# Mutating a minibinder against an Actinomycetes cupin

The target is a quercetin dioxygenase-like cupin family protein from Actinomycetes.

Target sequence: MQKTSLTALARHELEHAQNSSSGRSAKTVFGGREHALRQTLIALREGVTMGDHESPGDATVHVLSGRIELTTADASWSGWNGDLIIVPDAIHNVRALEDSVLLLTVVKKA

Starting binder: QPLTARDVLDDIWNFLDDGATSEEAKRLFLELFSEALESGGFKDEEDKEDAIDVFDTILYMYAN

Modelled complex:
């Protein structure tokens, strides 16, 4: 049985993002080619953007700390720590409104 | 100094920021991954698997 402290991992990955040239850091929490489910912890410095892209499957973004904005052509949503955003089935991007950590969960389409 | 998994992914993110396509990013990733492998930049097998999974996630978050 494996356990991961998301709180500890979030702190670690945010520190790395703050010291990286891209302003980003990510770590797989659960995944691999043998699994349809993938969970990735992503740290973003304030102002950093990820996207645009279409979802490859069902996905959610859980904001573990900070505040992000998810934007499509027609609308935007913001979320802060504790919020769960259902990723739309549309081209979107994510922007960190402050230093943020999120947990991305994806179930890949077969 | 060996190219680490974090160095590889950092370079990929910067390349995409510069306007690279998903296909160009895949080609660069394979090249950098091979360099890291040859130089001993990965800690273990899990570190290699994580780099691949993270790269796939990055492409998920960028326009194709």
């Amino acid at each position: 049985m494996q356990k991961t402290s998301l709180t500890a991992l979030a702190r670690h990955e945010l520190e790395h993002a703050q010291n990286s040239s891209s302003g980003r850091s990510a770590k797989t929490v659960f995944g691999g080619r043998e699994h349809a489910l993938r969970q990735t912890l992503i740290a973003l410095r304030e102002g950093v953007t990820m996207g645009d892209h279409e979802s490859p499957g069902d996905a959610t973004v859980h904001v573990l700390s900070g505040r992000i904005e998810l934007t499509t052509a027609d609308a935007s949503w913001s979320g802060w720590n504790g919020d769960l955003i259902i990723v739309p089935d549309a081209i979107h991007n994510v922007r960190a409104l402050e230093d943020s950590v999120l947990l991305l969960t994806v179930v890949k389409k077969a | 100094q060996p190219l680490t998994a974090r160095d590889v992914l950092d370079d990929i993110w910067n390349f995409l920021d510069d306007g690279a396509t998903s296909e160009e990013a895949k080609r660069l990733f394979l090249e950098l991954f091979s360099e890291a492998l040859e130089s001993g930049g990965f800690k273990d097998e899990e570190d290699k698997e994580d780099a691949i999974d993270v790269f796939d996630t990055i492409l998920y978050m960028y326009a194709n």

The interfaces are computer-generated, and the effects on binding are predicted from them, not measured.

## Candidate 1: D50→N and T57→V

In the binder's third helix, D50 forms a salt bridge with target K27 and hydrogen bonds with target T28, while T57 hydrogen-bonds to target T40. The predicted outcome of D50→N and T57→V for engagement of the target is essentially no change, so the starting design remains the running best.

N50 loses the salt bridge but still bonds to the target's T28 backbone, and V57 rests against target R38 and T40. The lost polar contacts seem dispensable or compensated.

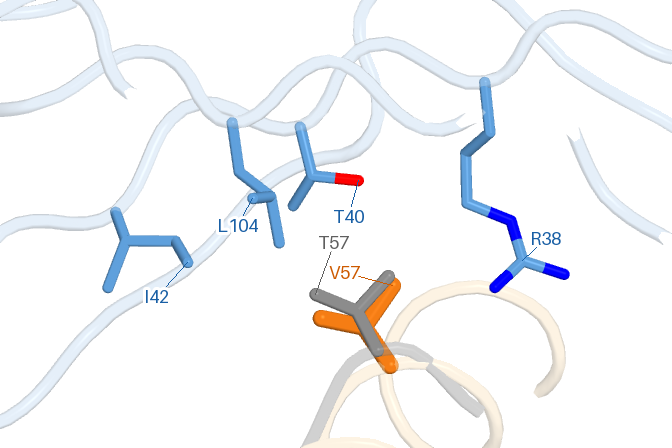
T57→V beside target R38, T40 and L104, with the old side chain gray, the new one orange and target residues blue. Each close-up shows one of several predicted models, with close polar atoms joined by dashes; the discussion ignores those that don't recur across predictions.

## Candidate 2: A5→K, D50→Q and D56→E

A5, in the first helix, has no steady partner; D50 meets target K27 and T28, and D56 pairs with target R38. In terms of predicted binding, A5→K, D50→Q and D56→E make the binder superior to the running best, and all are carried forward.

K5 stays free, Q50 holds target T28 but not K27, and E56 keeps the salt bridge. The longer glutamate may reach the arginine more comfortably, though no mutation can be credited alone.

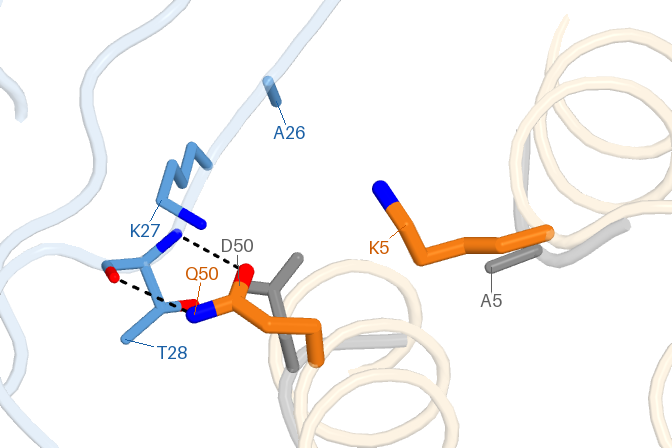
D50→Q and A5→K, with target A26, K27 and T28.

## Candidate 3: Q50→D and D53→L

Q50 and D53, a helical turn apart, both touch target T28, and D53 also forms a salt bridge with target R38. Together, Q50→D and D53→L are expected to strengthen the complex, and this candidate becomes the running best.

D50 again touches target K27 and bonds to the T28 side chain. L53 lies against target T28 and G32, its backbone bonding to R38. With binder E56 already pairing with that arginine, nonpolar packing may be worth more than a second acid.

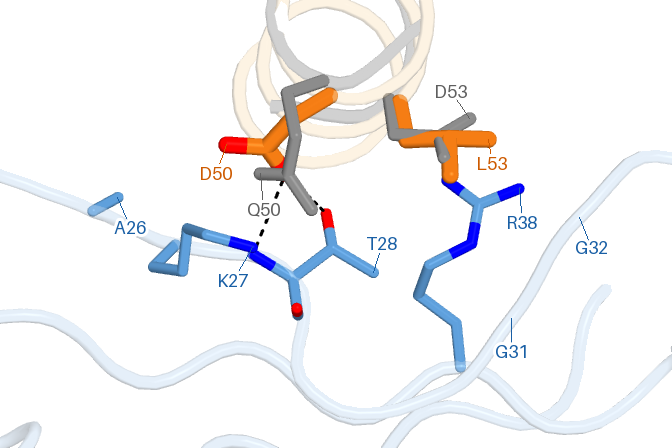
D53→L and Q50→D near target K27, T28, G32 and R38.

## Candidate 4: W13→S and Y60→E

W13, in the first helix, covers target S22, R24, S25 and A26; Y60, in the third, leans on target P56 and K108. The predicted outcome of W13→S and Y60→E is a large loss of engagement, and neither is kept.

S13 reaches only target R24. E60 still touches target P56 and gains salt bridges to R38 and K108, but these apparently cannot make up for the removal of two broad aromatic surfaces.

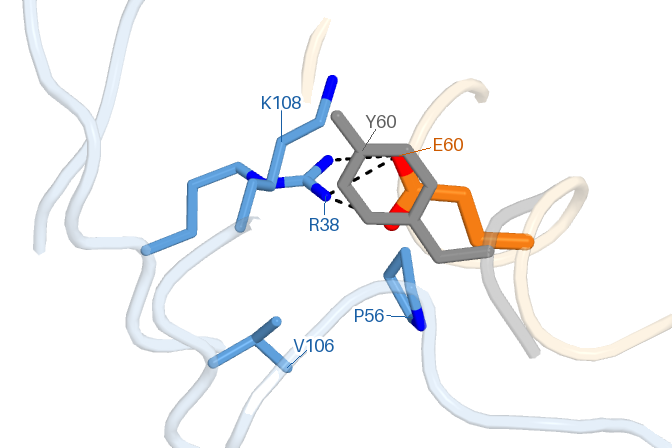
Y60→E among target R38, P56, V106 and K108.

## Candidate 5: R6→A and L53→F

In the running best, R6 of the first helix rests on target H16, and L53 on target T28 and G32. For modelled binding, R6→A and L53→F make the binder inferior, and both are dropped.

A6 still touches target H16, whereas F53 keeps only target G32, losing T28 and the backbone bond to R38. A rigid ring may fit here less well than leucine, although the shortened residue 6 could also contribute.

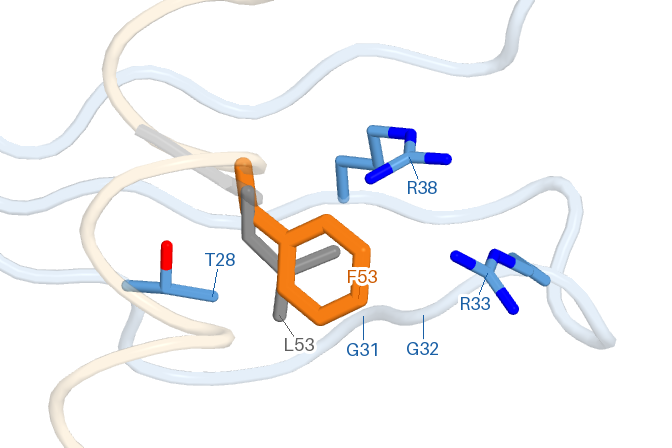
L53→F beside target T28, G32 and R38.

## Candidate 6: L53→D and Y60→T

L53 sits against target T28 and G32, and Y60 spans target P56 and K108. The pair L53→D and Y60→T is expected to weaken the complex, so the running best stands.

D53 retains only target T28, and T60 keeps target P56 but falls short of K108. Both replacements cover less of the target, a likely source of the loss.

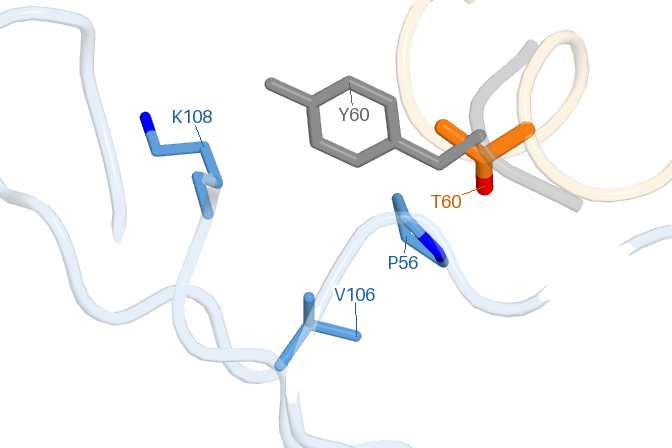
Y60→T with target P56, V106 and K108.

## Candidate 7: D17→N and T57→N

D17, in the first helix, forms a salt bridge with target R24; T57 bonds to target R38 and T40 and nestles against the latter. The computed outcome of D17→N and T57→N for engagement is a large loss, and both are discarded.

Neutral N17 only grazes target R24, T49 and G51. N57 keeps its hydrogen bonds without the packing, while binder D10 and N14 lose bonds to target S20 and S21, respectively. Removing the charge pair plausibly loosens the first helix, but its effect is not isolated.

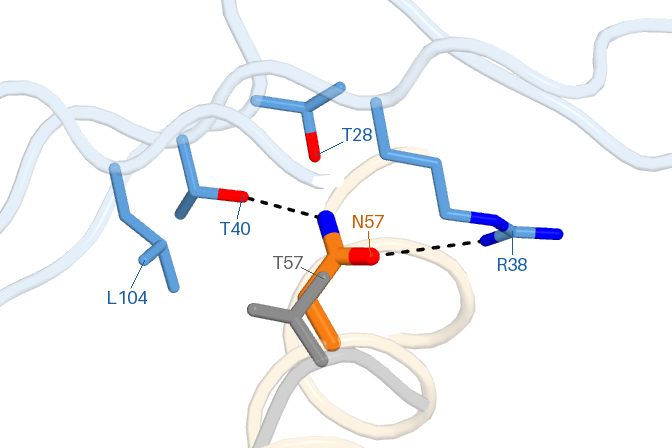
T57→N near target T28, R38, T40 and L104.

## Candidate 8: W13→Y and L53→D

W13 lies across target S22 and the strand from R24 to A26, while L53 contacts target T28 and G32. In predicted binding, W13→Y and L53→D leave the binder far inferior to the running best, which stays.

Y13 touches target S22, R24 and M50 but gives up S25 and A26. D53 forms a salt bridge with target R38 and loses G32. Again, an added charge pair seems a poor exchange for close packing.

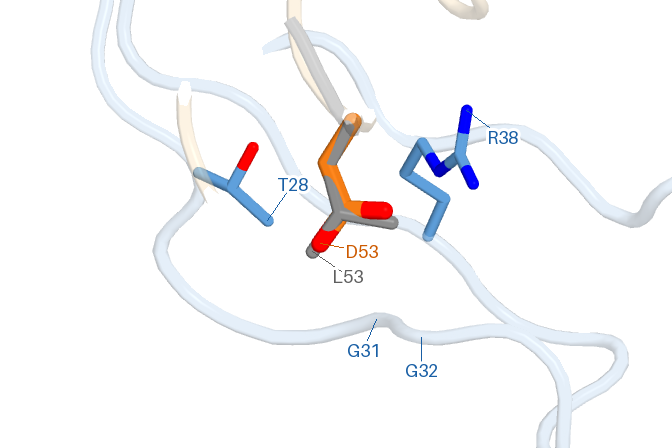
L53→D beside target T28, G31, G32 and R38.

## Candidate 9: D50→S and E56→M

D50 touches target K27 and hydrogen-bonds to T28, and E56 pairs with target R38. D50→S with E56→M is expected to weaken the complex greatly, and neither is adopted.

This candidate cannot be placed reliably on the target, so its contacts are unknown. Since asparagine and glutamine are tolerated at position 50 in earlier candidates, serine may be too short, or target R38 may need its remaining acidic partner.

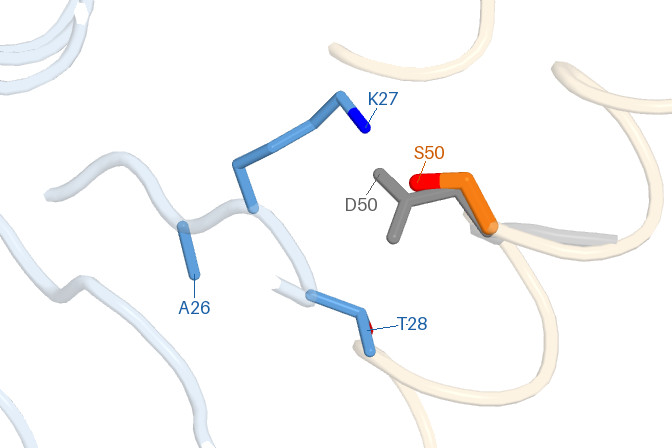
D50→S laid onto the earlier design's pose, with target A26, K27 and T28.

## Candidate 10: R6→H and S22→K

R6 touches target H16, while the binder's S22, in the second helix, makes no lasting contact. The predicted outcome of R6→H and S22→K for engagement is an improvement, and both enter the running best.

H6 keeps target H16 and adds a hydrogen bond to S25; binder K22 remains free. Farther away, binder Y60 gains a bond to the target's K109 backbone, and binder M61 shifts its backbone bond from target H53 to E54. The compact histidine may seat the binder better, though an indirect effect of the lysine is possible.

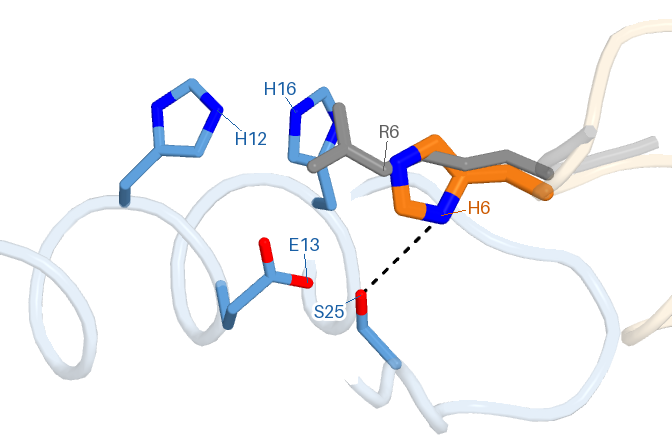
R6→H among target H12, E13, H16 and S25.

## Candidate 11: W13→Y, V54→S and A63→R

W13 and the third helix's V54 both touch target A26, with V54 also against K27. A63, in the binder's tail, adjoins target D52 and H53. For binding, W13→Y, V54→S and A63→R are predicted to make the binder far inferior to the running best, and none is retained.

Y13 again loses target S25 and A26. S54 trades its packing for hydrogen bonds to target T28, and R63 trades a backbone bond with target D52 for a salt bridge to E54. Uncovering target A26 probably costs more than these polar contacts return.

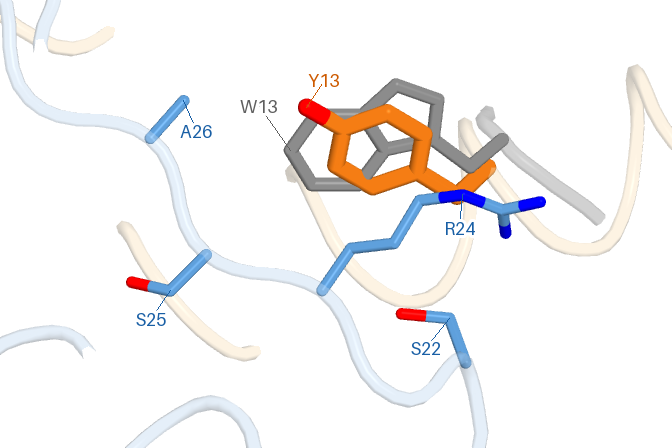
W13→Y with target S22, R24, S25 and A26.

## Candidate 12: M61→L and A63→S

M61, ending the third helix, fits against target H53, S55 and L104, and A63 against target D52 and H53. The mutations M61→L and A63→S are expected to weaken the complex and are set aside.

L61 loses target S55 and the backbone bond to E54. S63 keeps its backbone bond to target D52 but no longer packs there. Branched leucine may follow this surface less closely than flexible methionine, at least with this tail.

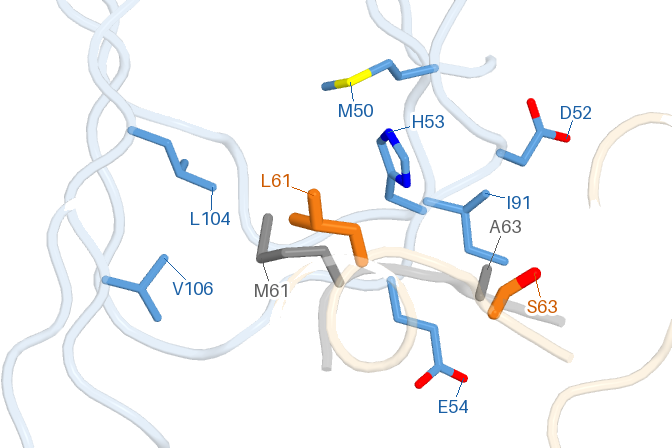
M61→L and A63→S near target D52, H53, E54 and L104.

## Candidate 13: D17→K and V54→H

D17 pairs with target R24, and V54 tucks against target A26 and K27. The modelled outcome of D17→K and V54→H for engagement is a large loss, leaving the running best in place.

No trustworthy arrangement of the complex emerges. On chemical grounds, K17 would repel target R24, and histidine may be too bulky or polar for the valine's place.

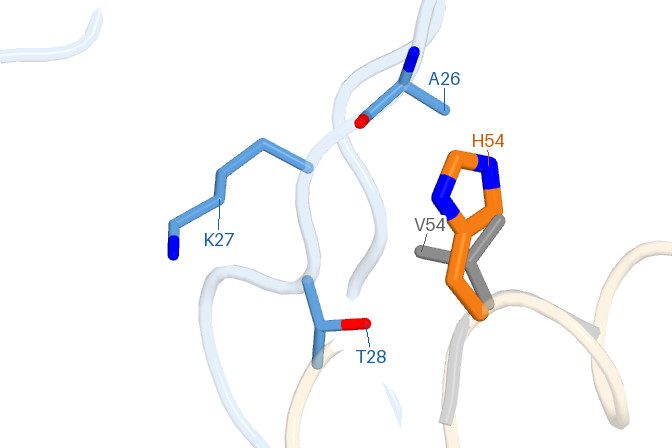
V54→H beside target A26, K27 and T28.

## Candidate 14: H6→K and M61→Y

H6 engages target H16 and S25, while M61 contacts target H53, S55 and L104. In terms of computed binding, H6→K and M61→Y make the binder inferior to the running best, and neither carries forward.

K6 moves to target N19 and S20. Y61 keeps the methionine's partners and adds target H92, but binder L53, Y60 and Y62 each lose a contact. The larger ring may displace its neighbours, and leaving target H16 may add to the cost.

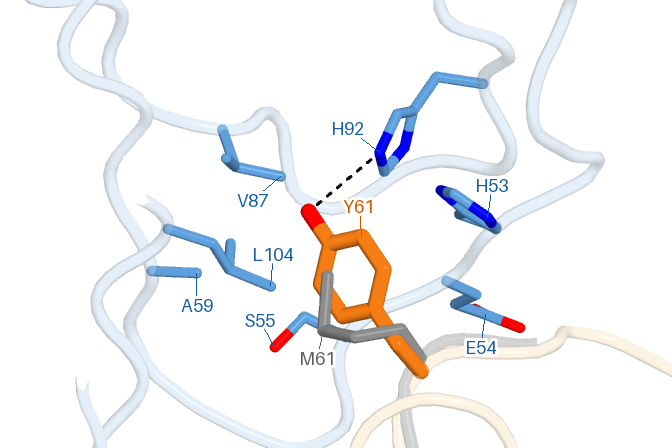
M61→Y among target H53, S55, H92 and L104.

## Candidate 15: L3→V and M61→L

L3, in the binder's opening loop, has no stable target contact; M61 meets target H53, S55 and L104. Combined, L3→V and M61→L are expected to weaken the complex, so both are left behind.

V3 also finds no partner. L61 keeps the backbone bond to target E54 but again misses S55, and binder A63 slips off target H53. Poorer packing around the tail is a plausible cause.

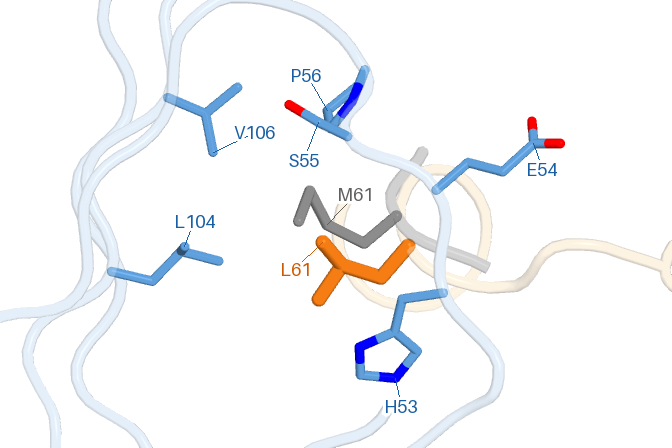
M61→L with target H53, E54, S55 and L104.

## Candidate 16: M61→L, Y62→S and A63→S

M61, Y62 and A63 all touch target H53, and Y62 also rests on target G51. The predicted outcome of M61→L, Y62→S and A63→S for engagement is no appreciable change, and the running best is retained.

L61 picks up target P56, S62 only brushes target D52 and H53, and S63 touches target H53 and adds a bond to the D52 backbone. Only Y62→S separates this from candidate 12, so it appears to offset that loss, perhaps by letting the tail settle differently.

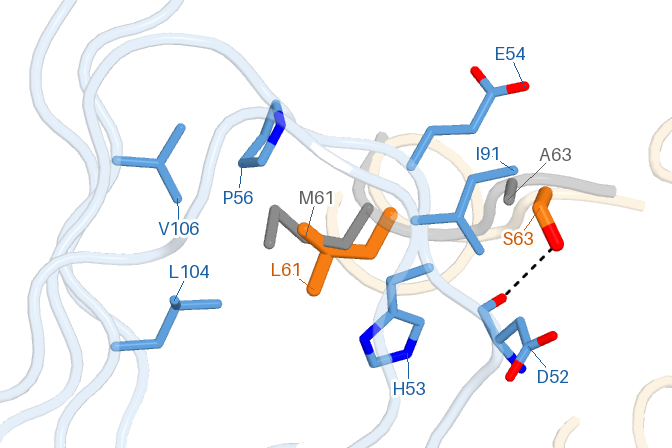
M61→L and A63→S beside target D52, H53, P56 and L104.

## Candidate 17: L53→I, Y60→M and N64→S

L53 contacts target T28, G32 and R38. Y60 lies on target P56 and K108 and bonds to the backbone of V107 and K109, while the binder's terminal N64 is free. For predicted binding, L53→I, Y60→M and N64→S put the binder on par with the running best, without replacing it.

I53 reproduces the leucine's contacts, and S64 stays free. M60 loses the hydrogen bonds but preserves the packing and adds target R38, suggesting that coverage matters more here than the tyrosine hydroxyl.

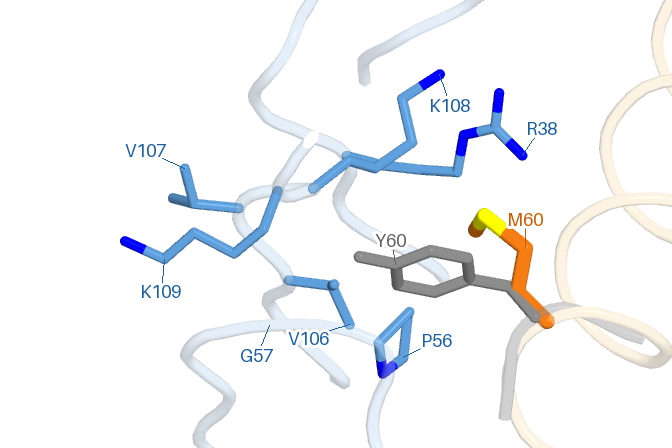
Y60→M among target R38, P56, V107, K108 and K109.

## The overall best design

Candidate 10 is the overall best. It carries A5→K, R6→H, S22→K, D53→L and D56→E, and is predicted to bind far better than the starting design.

Its sequence: QPLTKHDVLDDIWNFLDDGATKEEAKRLFLELFSEALESGGFKDEEDKEDAILVFETILYMYAN

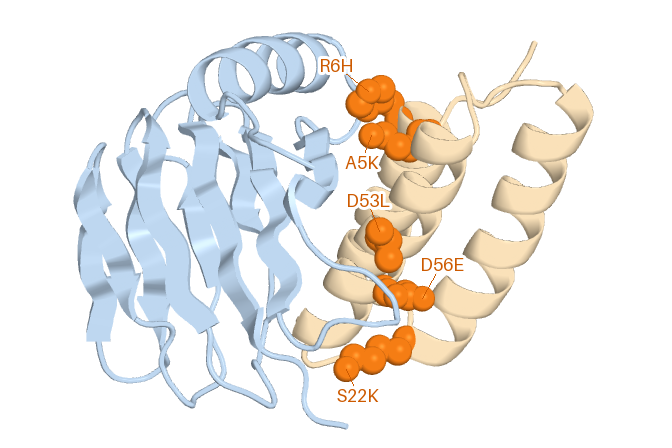
The whole complex, with the target pale blue, the binder pale orange and side chains that differ from the start as orange spheres.

## What this target wants from a binder

Because the mutations come in groups, preferences at single positions are inferences. On the binder's first helix, the predictions favor histidine at 6 against target H16 and S25, tryptophan at 13 across target R24 to A26, and an acid at 17 facing target R24. Binder D10 and N14, never varied, hydrogen-bond to the target's S20 to S22 loop.

On the third helix, they favor a residue at 50 that can bond to the target's T28 backbone, leucine or isoleucine at 53, valine at 54, and glutamate at 56 for target R38. Threonine or valine appears acceptable at 57. Position 60 suits a large, uncharged side chain over target P56 and K108. Methionine at 61 and alanine at 63 pack around target H53 while pairing backbone to backbone with its neighbours, although a tail changed at 61 through 63 together does about as well.

The predictions disfavor shrinking W13, neutralizing or reversing D17, removing the acids at 50 and 56 together, and placing polar residues at 53 or 54. Above all, they favor preserving nonpolar packing over trading it for extra salt bridges.